# Reading a nanobody interface on an HPt domain protein

The starting design was a nanobody (VHH) modelled against an HPt domain-containing protein from Citrobacter koseri. All structures and binding effects described here were computed, and none was measured.

Target: MRVAGELAGVITLPATYFHFRYTGASRCVQGEFIGKLKLRLEQRDRDKVGRMAHRINGGARMMNYTPLKETCEALEVACNNEQDWETIEQLVKCVLEDMVRFNKWLAEKS

Starting nanobody: QVQLVESGGGLVQPGRSLRLSCAASGYTISTSAMAWYRQAPGKQRELVASIVRETKEIYADSVKGRFTISRDNGKNTVYLQMNSLKPEDTAVYYCNVNYSPYWGQGTQVTVSS

The predicted pose of the binder on its target:
């Protein structure tokens, strides 16, 4: 008899408290973050990728931009759980796509 | 606590379809990233498909156009519809919540030959 489900752990998303201030320079900061995220992915530095996702999410949470908030949270969780690089690479692609949309969204608000 | 039960695997002929189910209990999946992974003998577990958020899905290149991940929040269940199955899809398939390090026993899919 199989004991299913007993091996699945409790998945708790941490409450993340972000303080991120956007200024007229915020789009320049996001461009730097895009470059750093790509570099850290190329270097296969999981910890630094996760930390960059956390920082990018700060801006998304401050502006309540849900698409980027959700993809950043997914990427950070995957890095913290030491998921395989194919998973992390795909999530980085999602984050980068949403950052482009976020930057356009921010420009329209100004 | 949280139980994830995979089902729907089996032996099928190439070109046929299967639908895998992952029923969750003790946890509401509607706001979580959900994923299917697979592992063939002697290979690393690999991502097959994921719902990252409500309107964002990702697929491994090897299954794009053939597999579809979906979620039924009313049944607290995630599905993997697998069409045009090939022998290389033979593997144990695992359901995963939030890309967590926790794995069940999975469900075996064998595409015959």
């Amino acid at each position: 008899m199989r004991v299913a489900g007993e091996l699945a752990g409790v998945i708790t998303l941490p409450a993340t408290y972000f303080h991120f201030r956007y200024t007229g320079a915020s789009r320049c900061v996001q461009g730097e973050f895009i470059g750093k995220l790509k570099l850290r992915l190329e270097q296969r530095d999981r910890d630094k990728v996760g930390r960059m996702a956390h920082r990018i999410n700060g801006g998304a949470r401050m502006m309540n931009y849900t698409p980027l908030k959700e993809t950043c949270e997914a990427l950070e969780v995957a890095c913290n759980n030491e998921q395989d690089w194919e998973t992390i690479e795909q999530l980085v692609k999602c984050v980068l796509e949403d950052m482009v949309r976020f930057n356009k969204w921010l420009a329209e608000k100004s | 606590q949280v139980q994830l039960v995979e089902s729907g695997g089996g032996l099928v002929q190439p070109g046929r379809s299967l639908r895998l189910s992952c029923a969750a209990s003790g946890y509401t999946i509607s706001t979580s990233a959900m994923a299917w992974y697979r592992q063939a003998p002697g290979k690393q577990r690999e991502l097959v498909a994921s719902i990252v958020r409500e309107t964002k899905e990702i697929y491994a290149d090897s299954v794009k156009g053939r597999f579809t991940i979906s979620r039924d929040n009313g049944k607290n269940t995630v599905y993997l519809q697998m069409n045009s199955l090939k022998p290389e899809d033979t593997a144990v398939y695992y359901c995963n919540v939030n890309y967590s390090p926790y794995w069940g026993q999975g469900t075996q899919v064998t595409v015959s030959s």

Residues are numbered sequentially along each chain, without an antibody numbering scheme.

The nanobody lay across a mostly helical surface. In CDR2, V52 rested on target T71 and L91, K56 and I58 met target C94, and R53 and K56 formed salt bridges with target D98 and E97, respectively. In CDR3, Y99 lay against target A74, A78, Q83, T87 and L91, while framework Y37 and L47 reached target T87. Each trial was built on, and compared with, the best design so far, called the template.

## Trial 1: A33I and V52I

A33I in CDR1 and V52I in CDR2 were together predicted to be beneficial. A33 had made no steady contact, whereas I33 reached target A74 and V77. The pose shifted, moving position 52 from target T71 and L91 to E70 and A74, and binder K56 from target C94 and E97 toward E70. Better coverage of a nonpolar patch may explain the gain, though neither swap was isolated. Both entered the template.

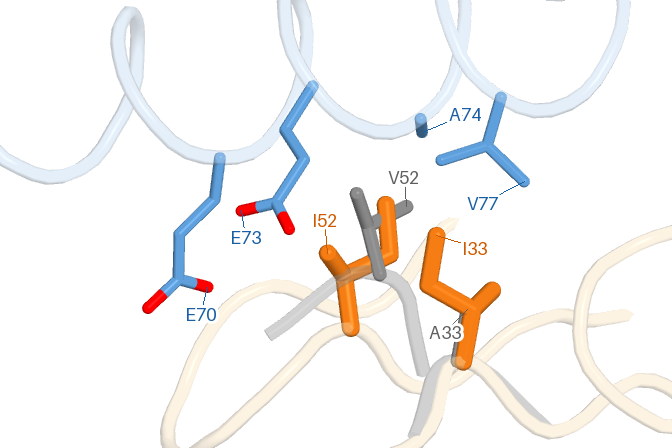
A33I and V52I near target E70, E73, A74 and V77, with the old binder laid onto the new pose (old side chains gray, new orange, target blue). Only one of the repeated predictions is pictured each time, with dashes for its possible hydrogen bonds; some don't hold up in repeat predictions, and the text doesn't count them.

## Trial 2: I33V and N98P

The pairing of I33V with N98P in CDR3 ranked far worse, and no reliable pose emerged. Valine has less reach toward target A74 and V77, and proline lacks the backbone NH that N98 may have used in its hydrogen bond to target N81. Either could have been responsible.

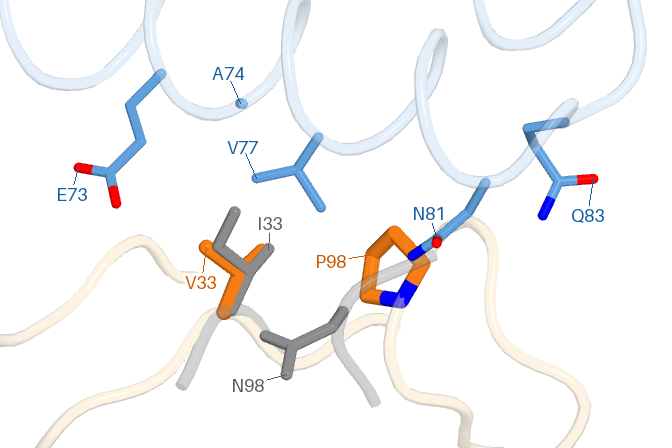
I33V and N98P laid onto the template's pose, near target A74, V77 and N81.

## Trial 3: I52Y

I52Y was predicted to be strongly deleterious, leaving the binder's placement uncertain. I52 had fitted against target E70 and A74, where an aromatic ring was probably too bulky.

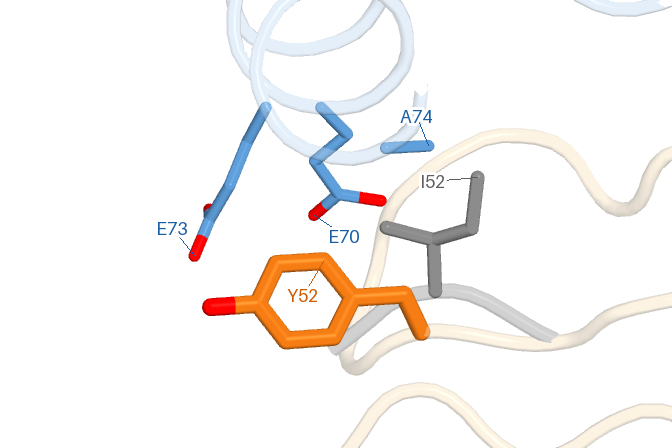
I52Y laid onto the template's pose, beside target E70, E73 and A74.

## Trial 4: K56R and P101N

K56R in CDR2 with P101N in CDR3 came out ahead in the prediction. Arginine preserved lysine's contacts with target E70 and T71 and its salt bridge to D98, and also reached P67. Where proline had only grazed target N81, asparagine hydrogen-bonded to that residue's backbone. Either addition could have outweighed binder Y99 losing touch with target T87, and both swaps were carried forward.

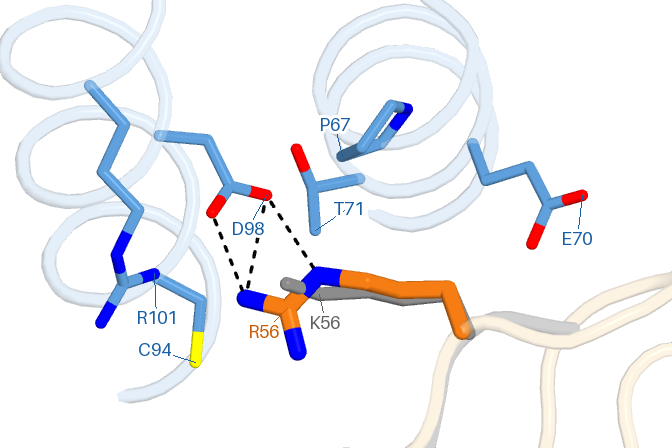
K56R among target P67, E70, T71, D98 and R101.

## Trial 5: R53G and T55Y

The predicted effect of the CDR2 swaps R53G and T55Y was negative. Glycine gave up R53's packing and salt bridge with target E73, while tyrosine added contact with target T66 and a backbone hydrogen bond to E70. Binder R56 gained target C94 and E97 but lost P67 and its hydrogen bond to E70. The missing E73 salt bridge is one plausible cause.

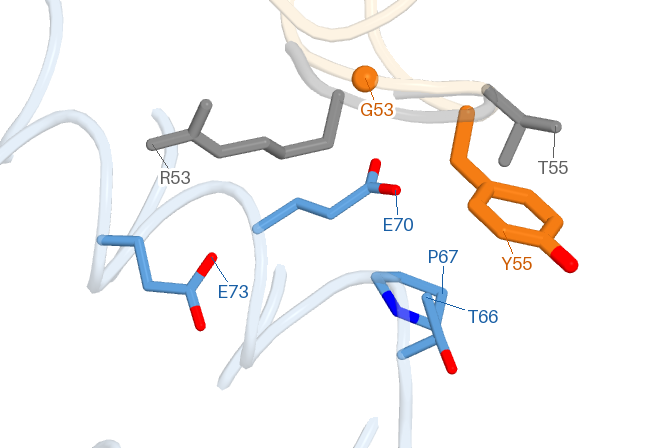
R53G and T55Y near target T66, P67, E70 and E73.

## Trial 6: R56H

R56H ranked worse. Histidine still touched target P67 and T71, but no longer packed against E70, and a hydrogen bond replaced the salt bridge to target D98. A long, positive side chain seemed to suit this spot better, despite the like charge of target R101 nearby.

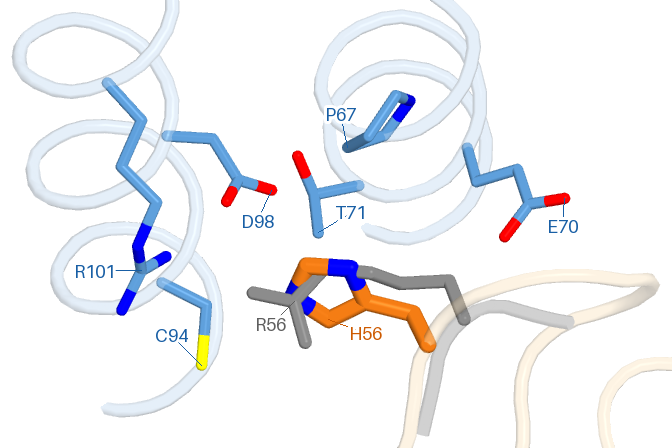
R56H among target P67, E70, T71, D98 and R101.

## Trial 7: I52R and Y99I

Combining I52R with Y99I in CDR3 was far inferior by the score and gave no trustworthy pose. Arginine brought length and charge to a position beside target A74, while isoleucine removed the ring that had spanned target A74, A78 and L91. Their effects could not be separated.

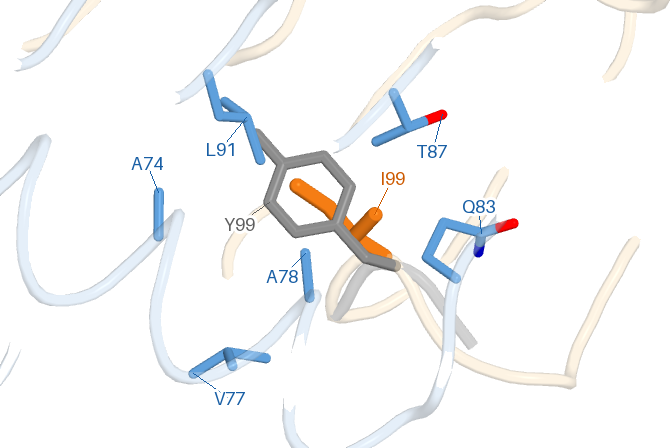
Y99I laid onto the template's pose, near target A74, A78 and L91.

## Trial 8: R56F and S100G

R56F with S100G in CDR3 came out far behind in the prediction. Phenylalanine still lay on target P67, E70 and T71, but the D98 salt bridge and the backbone hydrogen bond to E70 disappeared. Binder E54 also lost its hydrogen bond to target E70, and I52 left A74, although R53 gained a salt bridge to E70. Glycine kept serine's backbone bond to target Q83, so the contacts point toward CDR2, though added CDR3 flexibility may have mattered.

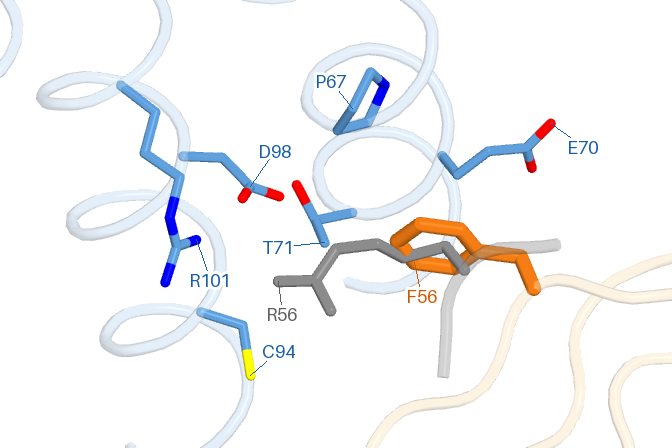
R56F near target P67, E70, T71 and D98.

## Trial 9: Y59L and Y99R

Y59L in CDR2 plus Y99R ranked much worse, with no dependable pose. Y59 had bonded to target Q90 through its backbone, which leucine could in principle also do. A charge facing nonpolar target A74, A78 and L91 makes R99 the likelier cause, though it was not tested alone.

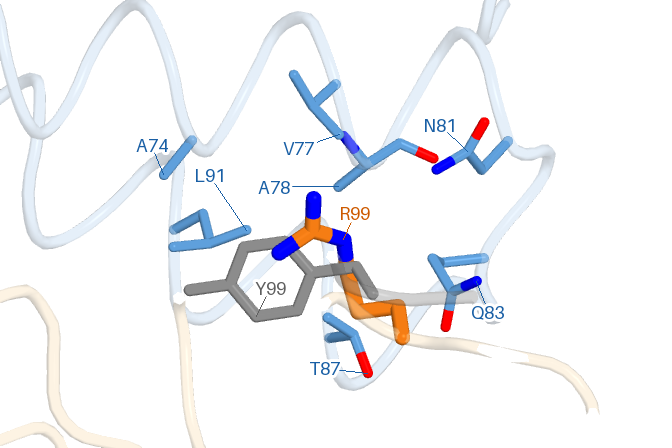
Y99R near target A74, A78, Q83 and L91.

## Trial 10: S100R

S100R had a positive predicted effect. Serine's backbone hydrogen bond to target Q83 was lost and arginine only brushed N81 and Q83, but binder N101 gained a hydrogen bond to the backbone of target E82. These contacts do not fully explain the gain; attraction to the acidic target loop holding E82 and D84 is one possibility. The swap joined the template.

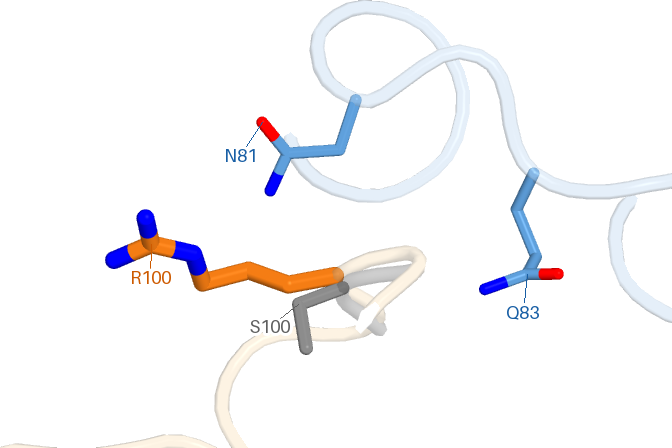
S100R beside target N81 and Q83.

## Trial 11: I52D

The prediction for I52D was strongly negative, and the binder found no convincing pose. Aspartate probably sacrificed nonpolar contact with target A74 while placing a negative charge beside target E70.

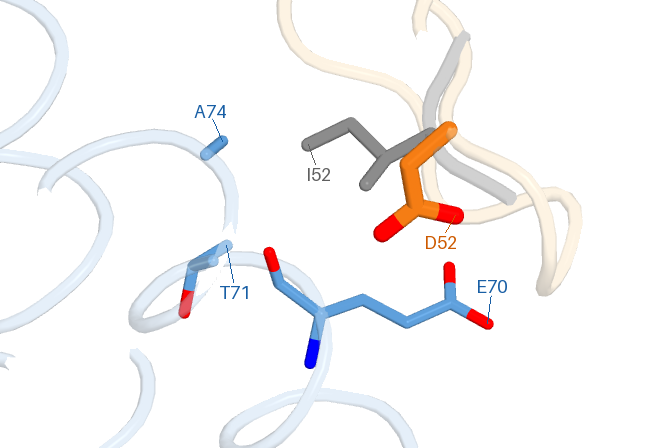
I52D laid onto the template's pose, near target E70, T71 and A74.

## Trial 12: R56Y and Y99S

Together, R56Y and Y99S ranked far below the template and left the pose unresolved. Tyrosine could not form the salt bridge to target D98, and serine was presumably too small to cover target A74, A78 and L91. Either loss might have sufficed.

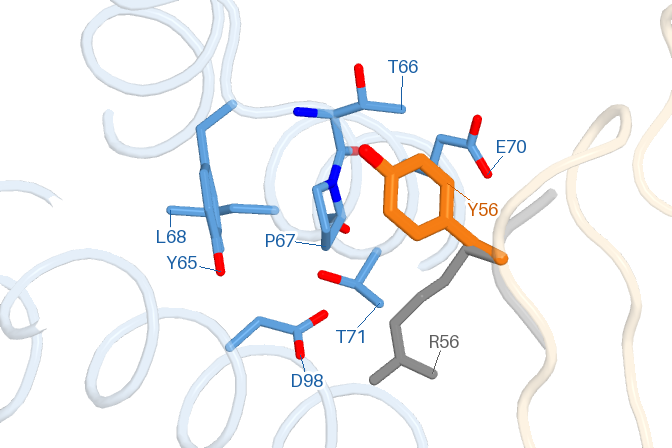
R56Y laid onto the template's pose, near target P67, E70, T71 and D98.

## Trial 13: I52Y and Y99V

I52Y with Y99V was predicted to be highly deleterious, again without a reliable pose. Valine offered less surface for target A74, A78 and L91, but I52Y alone had already produced this outcome, so little could be learned about position 99.

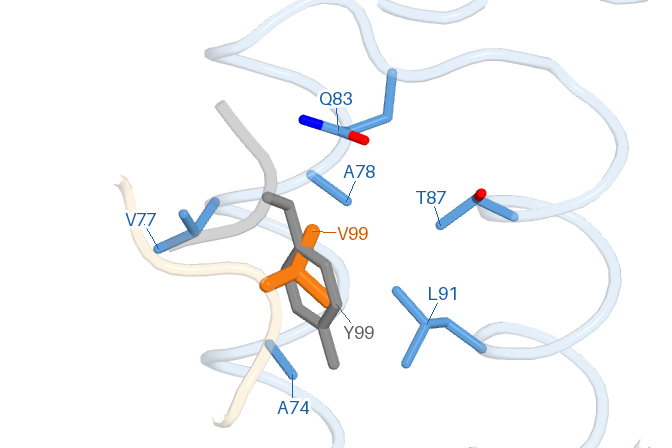
Y99V near target A74, A78, Q83 and L91.

## Trial 14: N98D

N98D was predicted to be neutral. The backbone hydrogen bond to target N81 survived, and binder Y99 added contact with target Q83. A bond made through the main chain can plausibly tolerate such a similarly shaped side chain. The template kept N98.

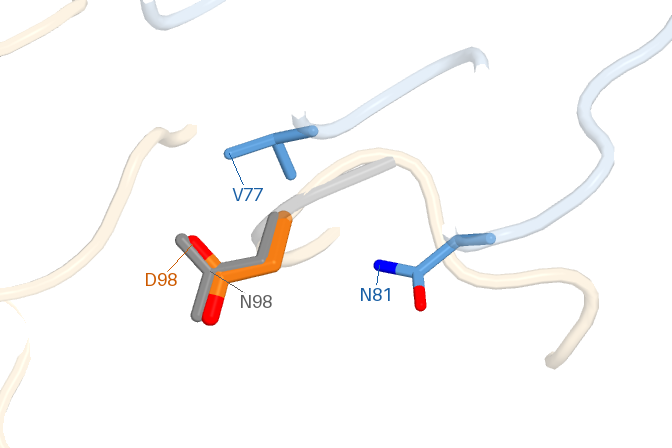
N98D beside target V77 and N81.

## Trial 15: T55P

T55P ranked far worse. The backbone hydrogen bond from T55 to target E70 vanished, binder R53 stopped packing against target E73, and R56 left target T71. Proline has no NH to donate and restricts the backbone, so it probably distorted this part of CDR2.

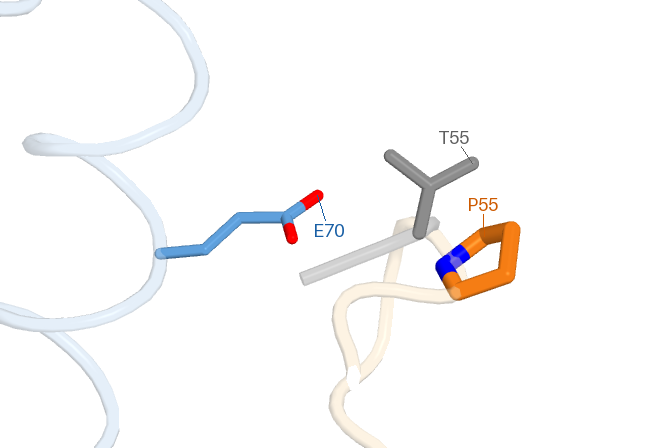
T55P beside target E70.

## Trial 16: Y99F

Y99F came out level in the prediction. Phenylalanine retained the contacts with target A74, A78 and L91 and the backbone hydrogen bond to Q83, and also touched T87. The hydroxyl therefore appeared dispensable, but the template kept Y99.

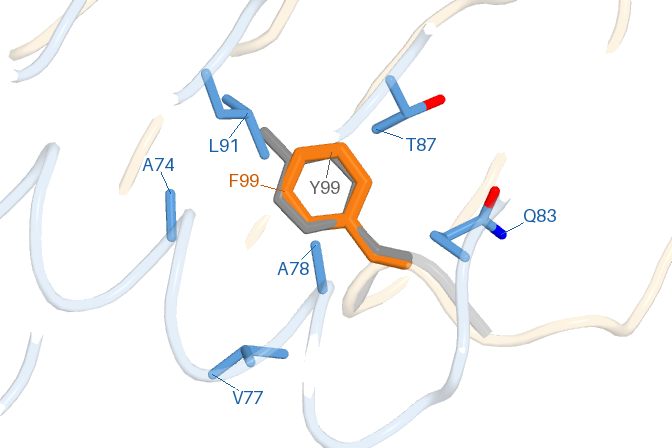
Y99F near target A74, A78, Q83, T87 and L91.

## The final design

The best design came from trial 10 and carried A33I, V52I, K56R, S100R and P101N. It ranked far better than the start, with a confidently predicted interface.

Final nanobody: QVQLVESGGGLVQPGRSLRLSCAASGYTISTSIMAWYRQAPGKQRELVASIIRETREIYADSVKGRFTISRDNGKNTVYLQMNSLKPEDTAVYYCNVNYRNYWGQGTQVTVSS

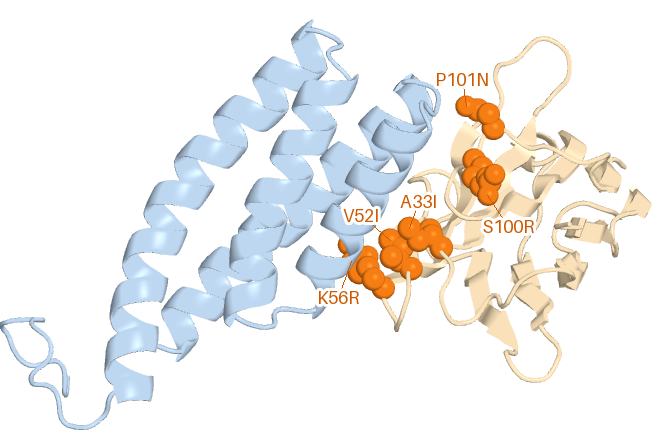
The final complex, with the target pale blue, the binder pale orange and side chains changed from the start as orange spheres.

## What this target wants

The predictions favored nonpolar cover for target A74, V77, A78 and L91, supplied by isoleucines at binder positions 33 and 52 and an aromatic ring at 99. Tyrosine and phenylalanine served equally at 99; other replacements there fared badly, but always alongside a second swap.

Around that patch, the predictions favored arginine at binder 56 for target D98 and, less certainly, at 53 for target E73, with the backbone of binder 54 to 56 hydrogen-bonding to target E70. In CDR3, they favored arginine at 100 and a design with asparagine at 101, which reached the backbone of target N81 and E82.

They disfavored bulky or acidic side chains at binder 52, proline at 55, loss of the positive charge at 56, and possibly proline at 98.